A tyrosine on one of the target's strands sits beside an isoleucine, with an acidic loop and a helix bearing an arginine completing the site. The target is a host cell division inhibitor Icd-like protein from Erwiniaceae, possibly a single domain of it, and the binder is a 118-residue nanobody.

Target sequence: MKMTQCKKHSLYVWRFGTTRIDDERETIKPQTVIAHTEHEARSSLDDYICYFAGKRPASPAEISTYQ

Starting nanobody: QVQLVESGGGLVQPGGSLRLSCVASGFTFEVLADNWFRQAPGKEREFVAGVNYYSGTTYYADSVKGRFTVSRDDAKNTVYLQMNSLKPEDTGVYYCKRNEEGNLEGLWGQGTQVTVSS

Computed backbone of the complex, before any changes:
Amino acid sequence: MKMTQCKKHSLYVWRFGTTRIDDERETIKPQTVIAHTEHEARSSLDDYICYFAGKRPASPAEISTYQ
Amino acid sequence: QVQLVESGGGLVQPGGSLRLSCVASGFTFEVLADNWFRQAPGKEREFVAGVNYYSGTTYYADSVKGRFTVSRDDAKNTVYLQMNSLKPEDTGVYYCKRNEEGNLEGLWGQGTQVTVSS
């Protein structure tokens, strides 16, 4: 059956500076996540405190492999 | 800037319970995490418990698992630490720490003293 039409989100590559939730020293490491929304991206890194560092549209190759 | 104020510390006998509160006030940015740390005299400050804002997942140091519970009340902008079955080694100053978007350093409260002694 066809999916119900809903507002689709563009696919982005999300960039974060991250530190582990239990790291008092605040050691920052870069991480990226491919996701439709910021919430989705941050939720996939739940062991980390994620500081937003940017986003870009996913490339055609990235979109192809995501689906 | 957000101000964090801890309360609920005190003197308690081993086996007792305390509930710490950390109230955030002032204008806030997007909250990423709320955590509790503690520091005993002569020791390094250590992680106790925390909560990730986006997942809601809670985390505990091995030394407190099963005895401590972190929770939050978003309507009151408050994070709690319920401490049960307290031991002398739990003695220390307890700090709450908040991480906010756009600020790469945590914001710390001034701490509340917890003393577990017979």

All structures and binding outcomes here come from prediction, not measurement. Numbering runs sequentially along each chain, without an antibody scheme. Target residues are labelled as such, and all others belong to the binder. Each step mutates the running best, initially the starting nanobody.

## Step 1: Y59H

Q: Does Y59H in CDR2 sacrifice binding strength?

A: No, predicted strength improves, and H59 is carried forward. Histidine keeps the tyrosine's packing against target I21, D46 and D47 and its hydrogen bond to the target D46 backbone, but drops one to target D47. The contacts alone do not explain the gain.

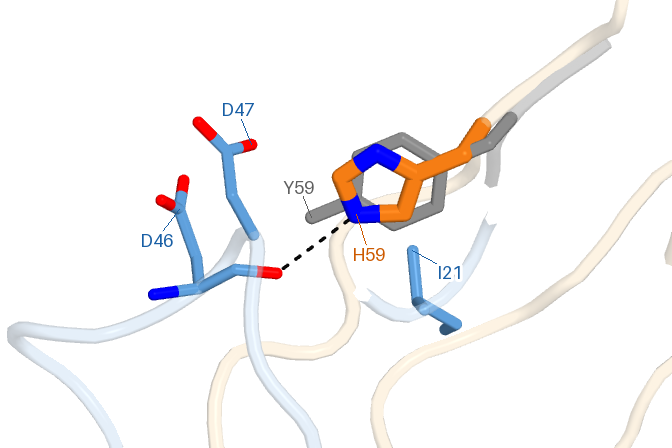
Y59H, with the old side chain gray, the new one orange, and target I21, D46 and D47 blue. In every panel, a dashed line is a polar contact in that particular model; some don't hold up in repeat predictions, and the text doesn't count them.

## Step 2: S55I and E101L

Q: Do S55I in CDR2 and E101L in CDR3 weaken or strengthen the grip?

A: They greatly weaken the predicted grip, leaving no reliable binding arrangement. In the running best, S55 rests against target D46, while E101 forms a salt bridge with target R42 and a hydrogen bond to the target F52 backbone. Leucine's side chain can make neither bond, though either mutation could be responsible.

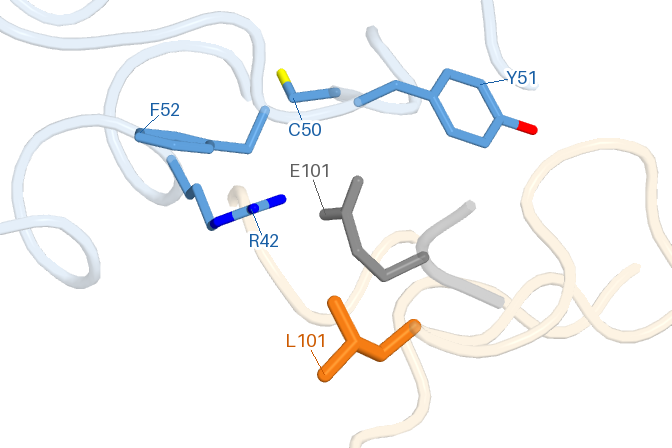
E101L laid onto the earlier design's pose, with target R42, Y51 and F52.

## Step 3: E101Q and G102Y

Q: Are E101Q and G102Y in CDR3 likely to improve, impair or maintain binding?

A: They are predicted to roughly maintain it, so the running best stands. Glutamine keeps the contacts with target Y51 and F52, trades the salt bridge to target R42 for a hydrogen bond, and removes a negative charge near target E38. Y102 finds no stable partner. Hydrogen bonding may therefore matter more than charge at 101.

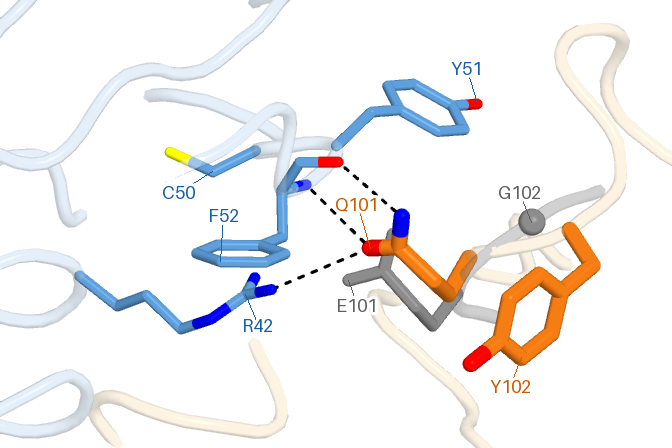
E101Q and G102Y with target R42, Y51 and F52.

## Step 4: S55Y and L104N

Q: Are S55Y in CDR2 and L104N in CDR3 favourable or unfavourable for binding?

A: Strongly unfavourable in the prediction, which cannot place the binder with confidence. Tyrosine may crowd target D46 where serine fits, and polar asparagine may be a poor substitute for leucine against target Y51. The two effects cannot be separated.

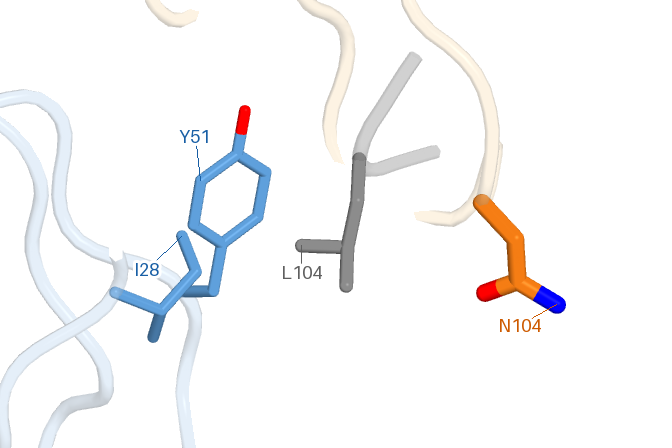
L104N laid onto the earlier design's pose, with target I28 and Y51.

## Step 5: K97R and L104Y

Q: How does a variant with K97R and L104Y in CDR3 compare with the running best?

A: It has higher predicted affinity, and both mutations are kept. Arginine retains lysine's salt bridge to target E26, packs against that residue, and uses its broad, donor-rich tip to hydrogen-bond to the backbone of target I21 and D23. Tyrosine keeps leucine's contact with target Y51 and also reaches target I28.

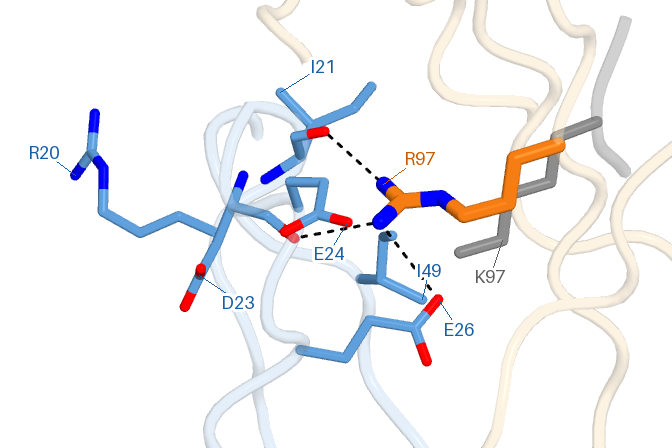
K97R with target I21, D23 and E26.

## Step 6: Y54K and G106A

Q: Do Y54K in CDR2 and G106A in CDR3 sacrifice binding strength?

A: No, computed strength improves, and both join the running best. The contacts offer little explanation. K54 loses tyrosine's contacts with target H39 and lies against the like-charged target R42, while A106 loses a backbone hydrogen bond to target E26. Elsewhere, N35 gains contact with target I21, but T57 loses its hydrogen bond to target D46 and E101 its packing against target Y51.

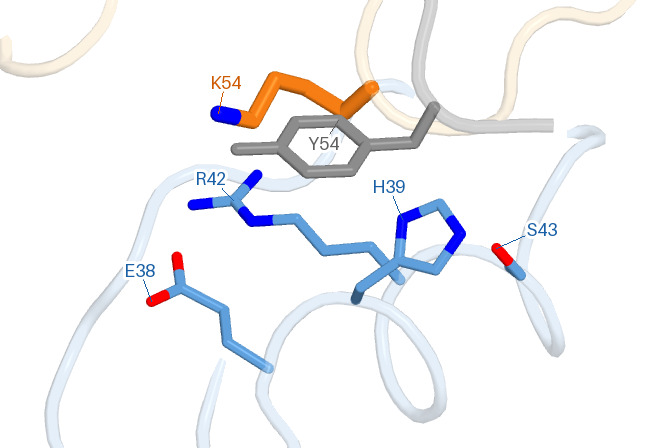
Y54K with target E38, H39 and R42.

## Step 7: L32Y and A33G

Q: Would L32Y and A33G in CDR1 loosen or tighten the grip?

A: They loosen the modelled grip sharply, and no dependable complex emerges. In the running best, L32 covers target I49 and Y51, and A33 also meets target I49. A bulkier ring, a missing methyl group or both may spoil this hydrophobic fit.

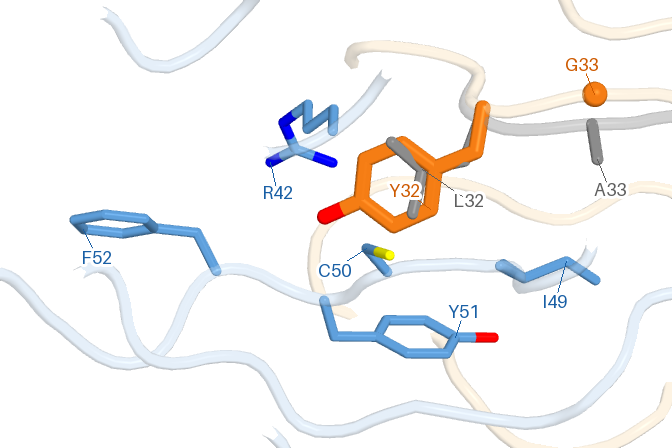
L32Y and A33G laid onto the earlier design's pose, with target I49 and Y51.

## Step 8: L32G and R97D

Q: Should L32G in CDR1 and R97D in CDR3 improve, impair or maintain binding?

A: They are expected to impair it severely, and the binder's placement becomes uncertain. Glycine removes the side chain covering target I49 and Y51, while aspartate puts a negative charge where arginine pairs with target E26. Either could account for the loss.

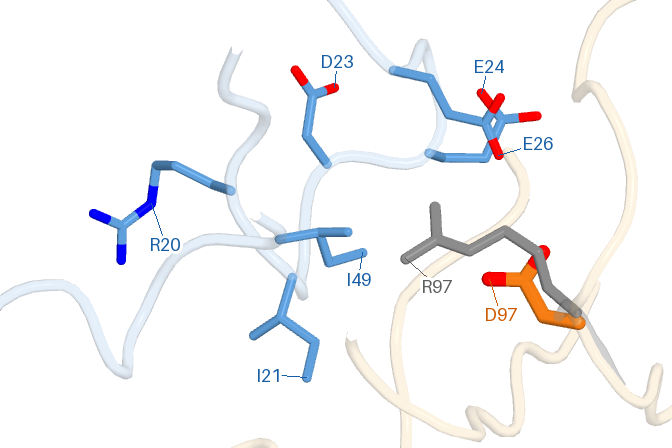
R97D laid onto the earlier design's pose, with target I21, D23 and E26.

## Step 9: N99W and A106K

Q: Are N99W and A106K in CDR3 favourable or unfavourable?

A: Highly unfavourable for predicted binding. Tryptophan contacts target T19, E26 and I49 but lacks asparagine's hydrogen bond to target Y51. K106 gains a salt bridge to target E26, yet R97 loses its bond to the target I21 backbone, and F37 parts from target D22 and D23. The larger side chains may disturb the fit of the acidic loop.

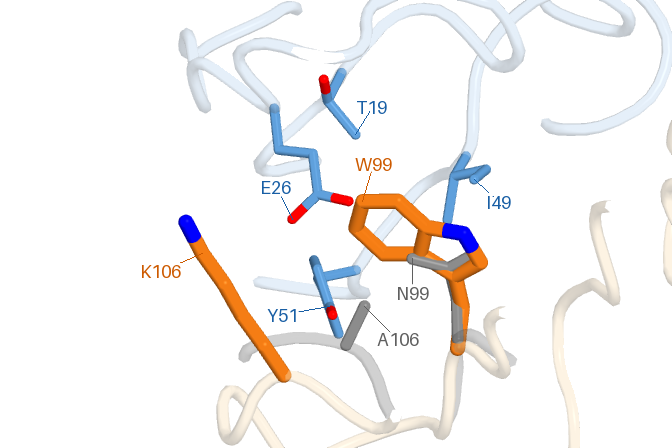
N99W and A106K with target T19, E26, I49 and Y51.

## Step 10: S55N and E100D

Q: How does affinity with S55N in CDR2 and E100D in CDR3 compare with the running best?

A: Predicted affinity falls far short. Residue 55 still lies against target D46, and residue 100 still only grazes target Y51. N52 and T57 lose contacts with target D46, which hints at a shifted CDR2 but hardly explains so large a drop.

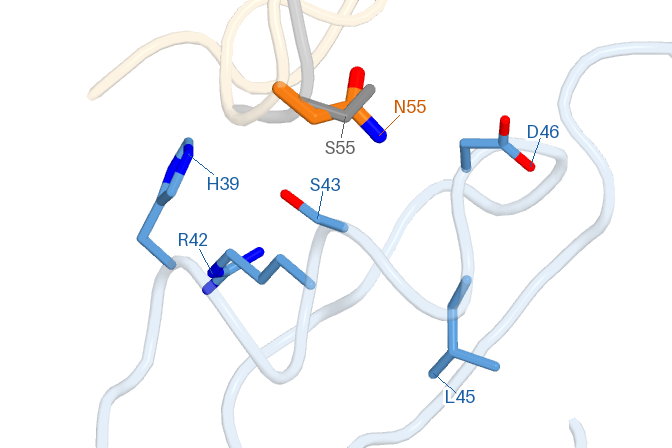
S55N with target R42, S43 and D46.

## Step 11: Y104H

Q: Does Y104H in CDR3 sacrifice binding strength?

A: Yes, predicted strength drops, so Y104 stays. Both rings contact target I28 and Y51, but the smaller, more polar histidine probably covers these hydrophobic side chains less well.

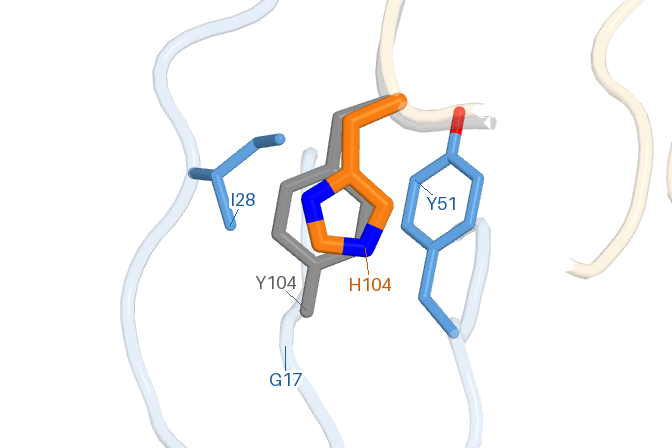
Y104H with target G17, I28 and Y51.

## Step 12: E101Y and N103I

Q: Do E101Y and N103I in CDR3 weaken or strengthen the hold on the target?

A: They weaken the computed hold greatly. Y101 makes no lasting contact, giving up glutamate's bonds to target R42 and F52, and Y104 loses touch with target I28. Residue 103 only brushes target Y51 in either form, so E101Y is the likelier cause, though it is not tested alone.

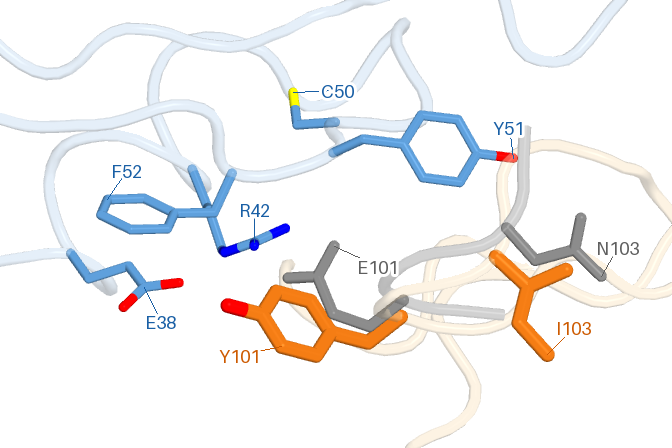
E101Y and N103I with target R42, Y51 and F52.

## Step 13: V51A and E101K

Q: Are V51A in CDR2 and E101K in CDR3 likely to improve, impair or maintain binding?

A: They are predicted to impair it badly, with no trustworthy pose. V51 has only a marginal contact with target I21, though shrinking it could affect the nanobody's own packing. Lysine at 101 would face target R42 with a like charge, plausibly turning attraction into repulsion.

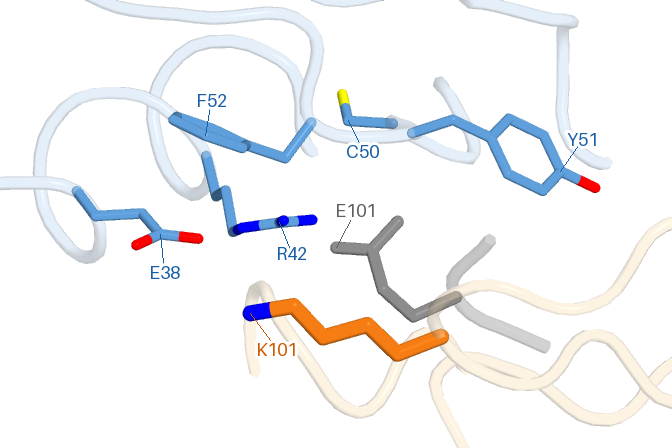
E101K laid onto the earlier design's pose, with target E38, R42 and F52.

## Step 14: T57N and Y104G

Q: Are T57N in CDR2 and Y104G in CDR3 favourable or unfavourable for binding?

A: Unfavourable, as modelled. N57, S55 and H59 all gain hydrogen bonds to target D46, while glycine gives up the ring's packing against target I28 and Y51. The added polar bonds apparently do not make up for that loss.

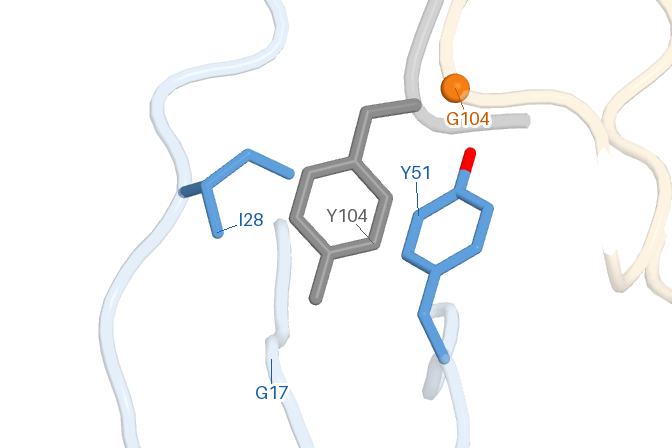
Y104G with target G17, I28 and Y51.

## Step 15: H59Y and R97K

Q: How does restoring two starting residues, through H59Y and R97K, compare with the running best?

A: It falls short in predicted affinity. Tyrosine trades contact with target D47 for more with target D46. Lysine keeps its bonds to target D23 and E26 but loses the one to the target I21 backbone. New hydrogen bonds from S55, T57 and N99 do not appear to compensate.

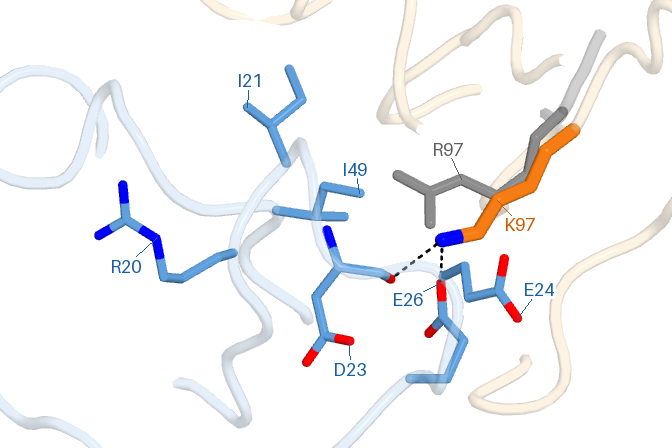
R97K with target I21, D23 and E26.

## Step 16: R97K

Q: Does R97K alone sacrifice binding strength?

A: Yes, predicted strength falls, so R97 stays. The salt bridge to target E26 survives, but the hydrogen bond to the target I21 backbone disappears again, as does F47's contact with that residue. Arginine's shape and extra donors seem to matter beyond its charge.

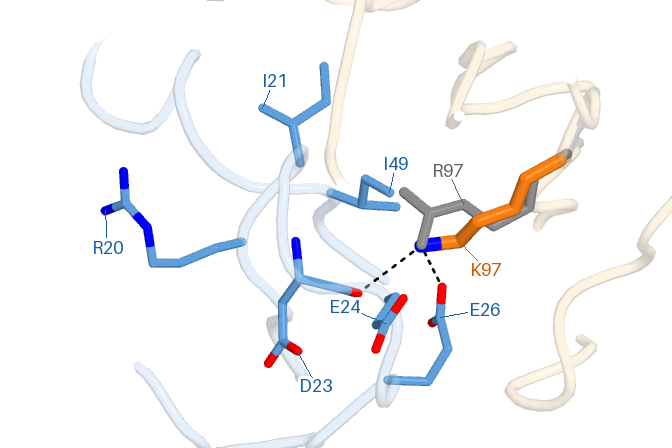
R97K with target I21, D23 and E26.

## What the target wants

The overall best is the design from step 6, carrying Y54K, Y59H, K97R, L104Y and G106A. It is predicted to bind far better than the start, with a confidently modelled interface.

Final nanobody: QVQLVESGGGLVQPGGSLRLSCVASGFTFEVLADNWFRQAPGKEREFVAGVNYKSGTTHYADSVKGRFTVSRDDAKNTVYLQMNSLKPEDTGVYYCRRNEEGNYEALWGQGTQVTVSS

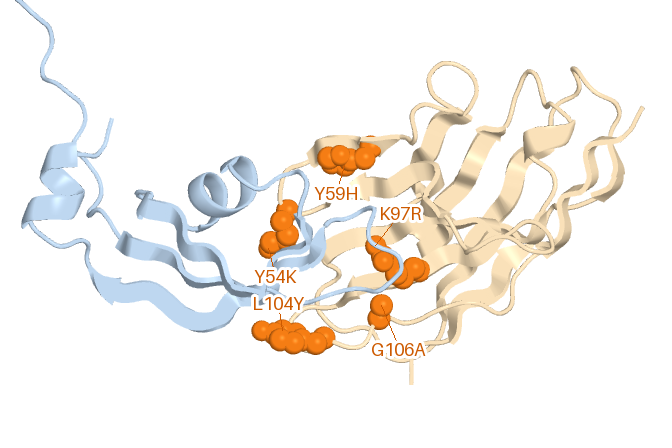
The final complex, with the target pale blue, the binder pale orange, and side chains that differ from the start as orange spheres.

The predictions most clearly favour three choices, each supported by a single mutation: arginine at 97 to engage target E26 and the nearby loop backbone, tyrosine at 104 against target I28 and Y51, and histidine over tyrosine at 59 beside target D46 and D47.

Paired mutations suggest keeping glutamate or glutamine at 101 for target R42 and F52, nonpolar L32 and A33 against target I49, hydrogen-bonding N99 beside target Y51, and a small serine at 55. K54 and A106 help as a pair, with their individual shares unknown. F37, R45 and F47 meet the acidic loop and N52 bonds to the target backbone, but none is varied.

The predictions argue against shrinking residue 104 and, less certainly, against an acid at 97, bulk at 55 or 99, and hydrophobic or positive residues at 101. An added salt bridge or hydrogen bond is no guarantee of better predicted binding when existing contacts are lost.